# A nanobody against a bacterial ubiquitin-like protein

The target is a bacterial ubiquitin-like domain-containing protein, and the sequence shown may be just one domain of it. The site is a stretch of β-strands bordered by loops and a little helix, where nonpolar side chains lie among polar and positively charged ones.

Target sequence: MTAPFVTNLRSGSDRPIQVGNGDGQVLRMRAQVASMWDAIRIDASPEATVREVKLAALERLVPDSFPPDQYAVKLRGFEVLDENSTVTDAGAVDGSIFLILDRRRRPTR

Starting nanobody: QLQLVESGGGLVQAGGSMRLSCAASRNLDDLMIGWHRQAPGKQRELVAKISEDEIYYADSVKGRFTISRDNTKNTVYLQMNSLKVEDTAVYYCAALDLNTGETYWGQGTQVTVSS

Residues are numbered sequentially along each chain, not by an antibody convention. All structures and binding effects described here are computed, not measured.

In the starting model, binder Met32, His36, Ala94 and Leu96 gather around target Trp37. The nanobody's third binding loop, CDR3, also forms a salt bridge from Glu102 to target Arg30, while CDR2 forms one from Glu54 to target Arg105. Each round makes one or two replacements in the parent, the best design up to that point, and is judged against it.

## CDR3 and the rim of the site

Round 1 makes the replacement Asn99→Thr in CDR3, and the predicted effect is positive. Asparagine hydrogen-bonds to target Lys74, rests against target Gly77 and shares a backbone-to-backbone hydrogen bond with that glycine. Threonine keeps only the backbone bond, so the contacts do not explain the gain. Its side chain, branched next to the backbone, may suit the local shape of the loop. This variant becomes the parent.

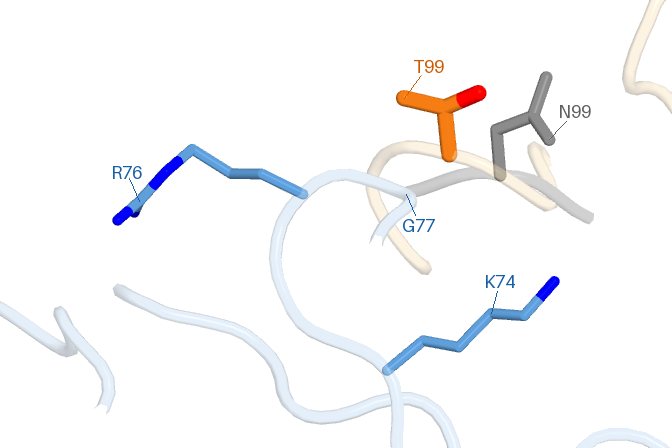
Binder Asn99→Thr, with the old side chain in gray, the new one in orange, and target Lys74, Arg76 and Gly77 in blue. Each close-up shows one of several predicted models, with close polar atoms joined by dashes; the text goes by what most predictions agree on, which may be fewer bonds.

Round 2 combines Glu54→Tyr in CDR2 with Thr99→Tyr, and comes out about level in the prediction. Position 54 exchanges its salt bridge to target Arg105 for contact with target Pro107. Tyr99 retains the backbone bond and leans on target Arg76 and Gly77. Gains and losses may cancel, or both replacements may matter little. The parent stays.

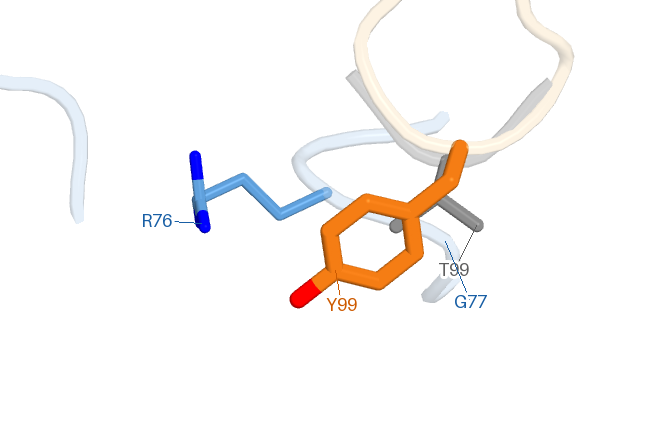
Binder Thr99→Tyr beside target Arg76 and Gly77.

In round 3, Leu98→Ile in CDR3 is expected to reduce affinity. Leucine only brushes target Leu99 and Leu101, and isoleucine makes similarly faint contact with target Gly77 and Leu99. Such light contacts explain little, though moving the branch nearer the backbone could disturb the loop. The binder keeps Leu98.

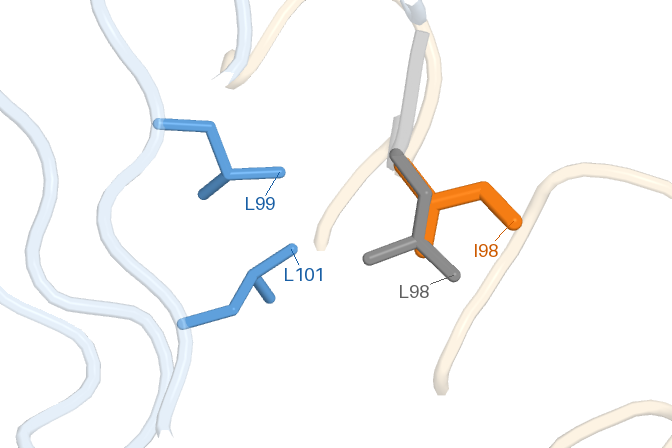
Binder Leu98→Ile near target Leu99 and Leu101.

Round 4 tests Thr103→Ser, also in CDR3, which comes out ahead in the prediction. Both residues just graze target Gln32, so no new contact accounts for the result. Removing a methyl group while keeping the hydroxyl may let the loop settle more easily. Ser103 joins Thr99 in the parent.

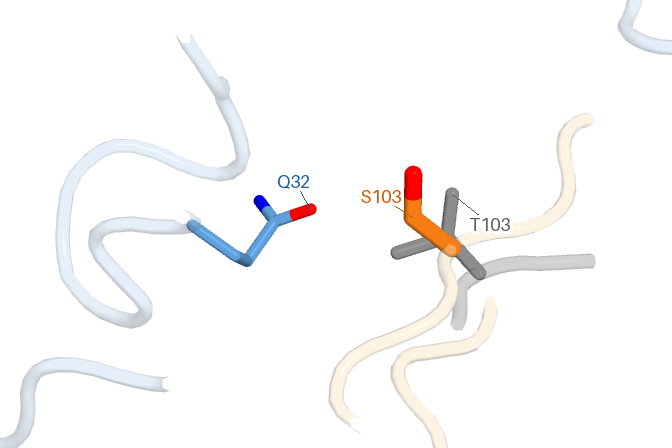
Binder Thr103→Ser next to target Gln32.

## The target's basic tail and the patch around Trp37

Round 5 pairs Asp53→Tyr with Glu54→Tyr in CDR2, and the predicted effect is strongly negative. In the parent, Asp53 lies at the fringe of target Arg105, in the arginine-rich C-terminal tail, and Glu54 forms the salt bridge to it. The variant cannot be placed reliably on the target, so its contacts are unknown. Exchanging two negative charges for bulky rings plausibly suits this tail poorly. Tyr54 was tolerated in round 2, which casts suspicion on Tyr53 or the combination, but neither is isolated. Both replacements are dropped.

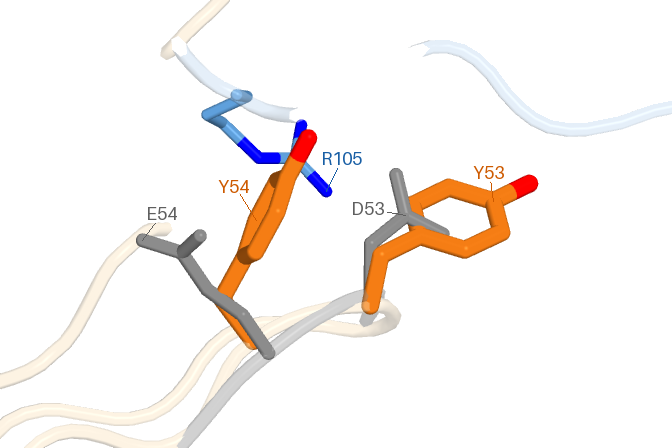
Binder Asp53→Tyr and Glu54→Tyr near target Arg105, with the variant laid onto the parent's pose.

Round 6 brings together Glu54→Asp in CDR2 and Leu96→Ile in CDR3, a pair expected to enhance affinity. The shorter acid gives up the salt bridge to target Arg105 and only skims target Arg106 and Pro107. Isoleucine keeps leucine's contacts with target Gln32, Ala34 and Trp37, but loses the one with target Leu99. Elsewhere, binder Ser103 gains a hydrogen bond to target Gln32.

One reading is that CDR3 seats better while aspartate preserves a negative charge near the tail, although the credit cannot be assigned to either replacement. Both pass into the parent.

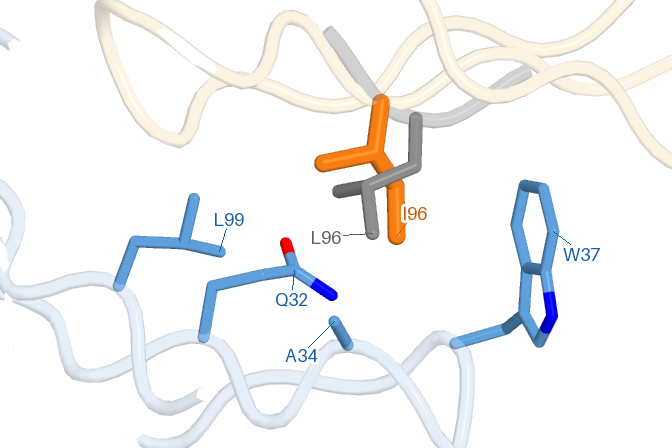
Binder Leu96→Ile among target Gln32, Ala34, Trp37 and Leu99.

With Ile96→Trp and Thr99→Phe, round 7 comes out far behind in the prediction. The parent has Ile96 fitted against target Gln32, Ala34 and Trp37, and Thr99 bonded to the backbone of target Gly77. The variant yields no trustworthy arrangement to compare. Since position 99 accepted a ring in round 2, crowding by tryptophan at 96 is the likelier cause, though this remains an inference. The parent is unchanged.

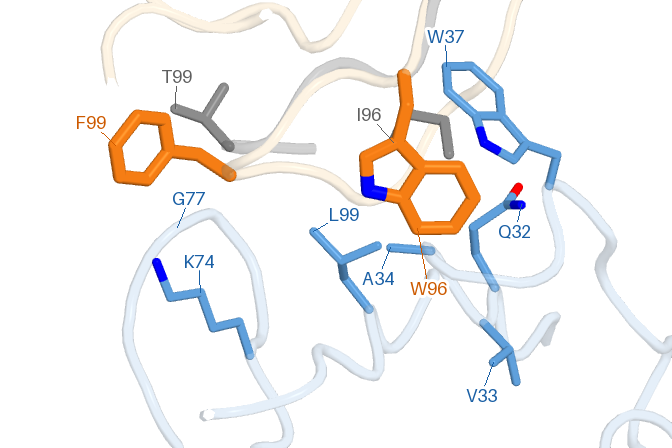
Binder Ile96→Trp and Thr99→Phe superimposed on the parent's pose, with target residues including Gln32, Ala34, Trp37 and Gly77.

Round 8 makes the single replacement Asp54→Phe, with a negative predicted effect. Where aspartate hardly reaches target Arg106 and Pro107, the ring lies against target Arg105 and Pro107. The added contact apparently fails to repay the loss of the acid, which can attract nearby arginines without touching them and is comfortable in water. Asp54 remains.

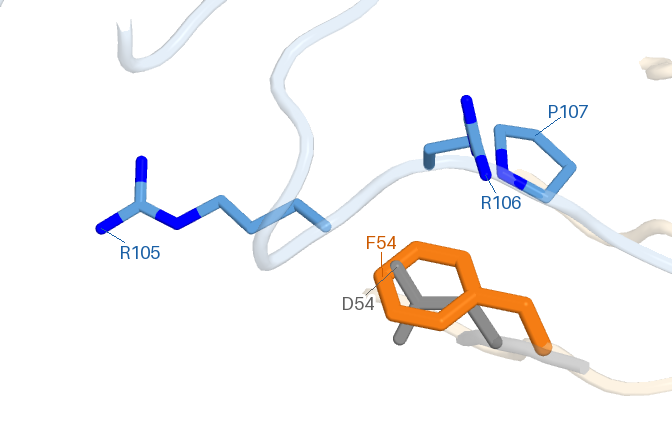
Binder Asp54→Phe alongside target Arg105, Arg106 and Pro107.

Round 9 introduces Ala94→Thr and Thr99→Ala in CDR3, which together are expected to reduce affinity sharply. Position 94 still meets target Trp37 and position 99 still bonds to the backbone of target Gly77, but the nanobody shifts on the target. Extra bulk against the tryptophan could displace it, or alanine could leave the loop less well organized. The round does not separate these possibilities, and neither replacement is kept.

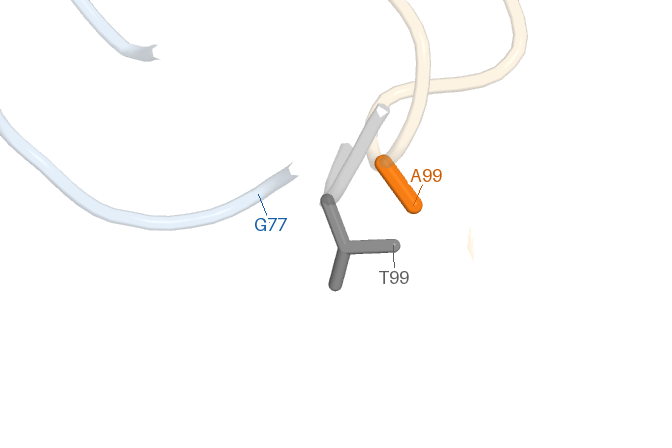
Binder Thr99→Ala opposite target Gly77.

## The CDR2 flank and the middle of CDR3

For Tyr56→Asp in CDR2, round 10, the predicted effect is roughly neutral. Neither residue holds a lasting contact with the target, which fits a position outside the interface. Binder Lys49 loses its contact with target Trp37 at no evident net cost. An extra acid in CDR2 is thus not automatically useful, and the parent keeps Tyr56.

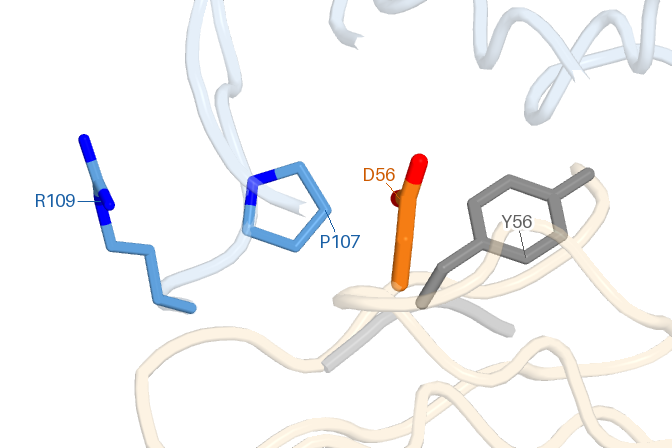
Binder Tyr56→Asp, shown with target Pro107 and Arg109.

Round 11 tests Ile96→Arg, and the variant falls far behind in the prediction. Isoleucine offers a compact nonpolar surface to target Gln32, Ala34 and Trp37, whereas with arginine no dependable complex emerges. A long, charged side chain probably fits this space badly and is costly to withdraw from water. Because the replacement is made alone, it shows the sensitivity of position 96 more directly than round 7 does. Ile96 stays.

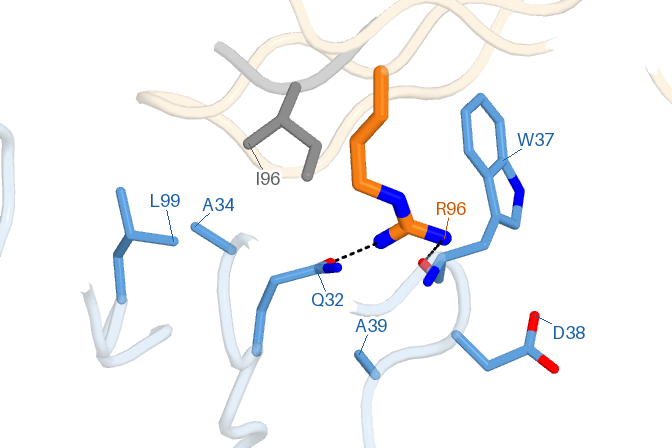
Binder Ile96→Arg overlaid on the parent's pose, amid target Gln32, Ala34, Trp37, Asp38, Ala39 and Leu99.

In round 12, Asp54→Ser and Thr99→Arg are jointly expected to reduce affinity. Serine loses the light contact that aspartate has with target Arg106 and Pro107, while arginine simply maintains the backbone bond to target Gly77. Both replacements make the binder more positive near a site rich in arginine, which may explain the loss, but their shares are unknown. Neither is carried forward.

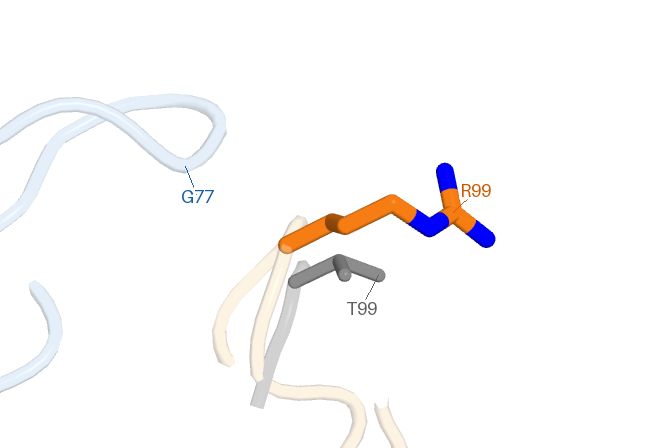
Binder Thr99→Arg beside target Gly77.

Round 13, Tyr56→Thr, leaves predicted affinity about where it was. Threonine, like tyrosine, has no consistent partner on the target, although Trp105 in the binder's framework picks up contact with target Leu9. With aromatic, acidic and small polar residues faring alike, position 56 appears permissive. The parent is retained.

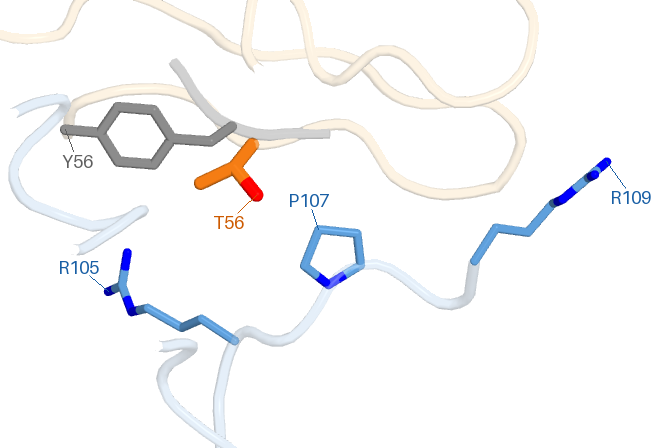
Binder Tyr56→Thr, shown with target Arg105, Pro107 and Arg109.

Round 14 makes the replacement Asp54→Ile, and the predicted effect is large and negative. Aspartate's glancing contacts with target Arg106 and Pro107 disappear, and isoleucine establishes no stable ones of its own. As in round 8, a hydrophobic residue does worse than the acid. Isoleucine may suffer more than phenylalanine because it gives up the charge and gains no packing in return. Asp54 is kept.

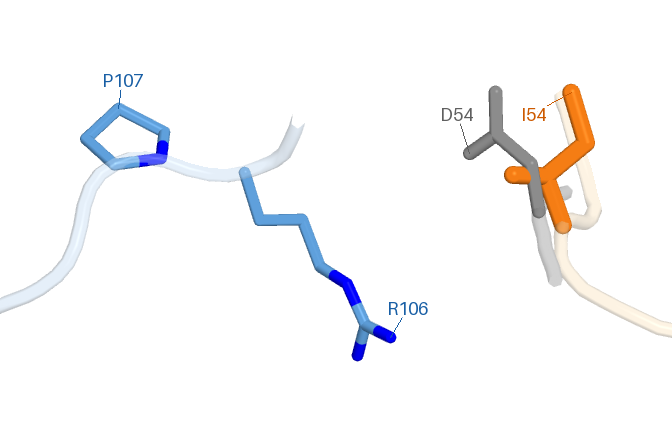
Binder Asp54→Ile near target Arg106 and Pro107.

## The target's strands, from Arg30 to Trp37

Round 15 changes two CDR3 neighbors, Gly101→Glu and Glu102→Val, and comes out far behind in the prediction. In the parent, Gly101 passes lightly over target Gln32, Ile97 and Leu99, while Glu102 pairs with target Arg30 and rests on target Ile97. The variant's position on the target is too uncertain to interpret. It puts a charged side chain where there may be little room and removes the acid needed for the salt bridge, and either could be costly. The parent stands.

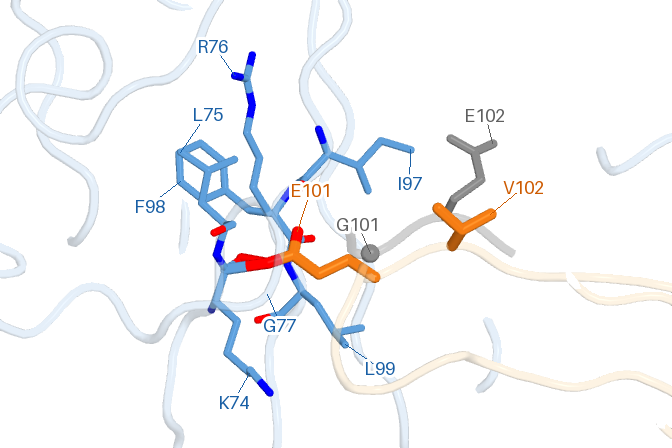
Binder Gly101→Glu and Glu102→Val laid onto the parent's pose, with target Lys74 to Gly77 and Ile97 to Leu99.

Asp54→Ser and Glu102→Gln, combined in round 16, are expected to reduce affinity greatly. Ser54 again has no settled contact with the tail. Gln102 still lies against target Ile97, but the salt bridge to target Arg30 becomes a hydrogen bond from an uncharged side chain, and the nanobody changes position. Glutamine is close to glutamate in shape, so charge may be what matters at 102, although the simultaneous loss of Asp54 prevents a firm conclusion. Both replacements are set aside.

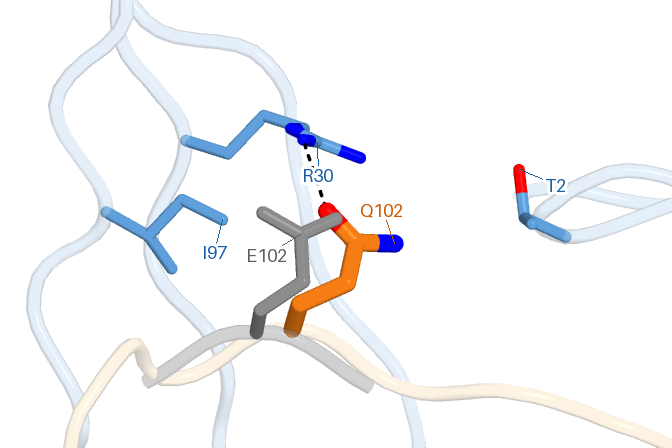
Binder Glu102→Gln with target Thr2, Arg30 and Ile97.

Round 17 tests Gly34→Met in CDR1, for which the predicted effect is strongly negative. Glycine makes only marginal contact with target Trp37, and the methionine variant has no convincing placement on the target. The absence of a side chain probably leaves room for the tryptophan ring, which methionine would obstruct. A residue can therefore matter even when it touches very little. The binder keeps Gly34.

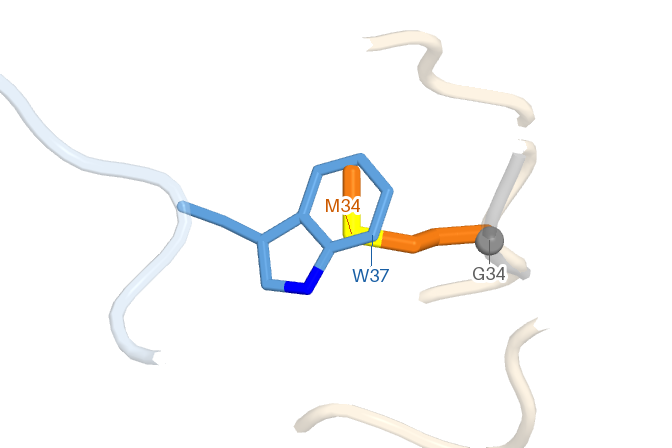
Binder Gly34→Met superimposed on the parent's pose, next to target Trp37.

## The interface as a whole

The best design of the series is the one from round 6, carrying Glu54→Asp, Leu96→Ile, Asn99→Thr and Thr103→Ser. It comes out far ahead of the starting nanobody in the prediction, and its interface is modelled with confidence.

Final nanobody: QLQLVESGGGLVQAGGSMRLSCAASRNLDDLMIGWHRQAPGKQRELVAKISEDDIYYADSVKGRFTISRDNTKNTVYLQMNSLKVEDTAVYYCAAIDLTTGESYWGQGTQVTVSS

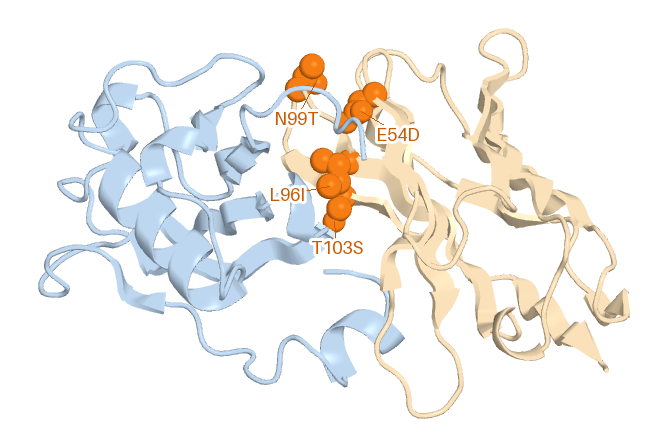
The whole final complex, with the target in pale blue, the binder in pale orange and the side chains that differ from the start as orange spheres.

The predictions favor a binder that encloses target Trp37 without crowding it. Binder Met32, His36, Leu46, Lys49, Ala94 and Ile96 form this enclosure. The preferred pattern is a medium-sized aliphatic residue at binder position 96, glycine at 34 and probably a small residue at 94.

Around that core, CDR3 supplies polar anchors. Glu102 forms the salt bridge to target Arg30, Ser103 hydrogen-bonds to target Gln32, and position 99 bonds through its backbone to target Gly77. Threonine is favored over asparagine at 99, serine over threonine at 103, and leucine over isoleucine at 98. Facing the target's basic tail, aspartate is preferred to phenylalanine or isoleucine at binder position 54, while position 56 accepts each residue tried.

The predictions argue against arginine at binder position 96, bulk at 34 and hydrophobic substitutes for Asp54. With less certainty, because the replacements come in pairs, they also argue against a large ring at 96, tyrosines at both 53 and 54, a charged side chain in place of Gly101, and loss of the negative charge at 102.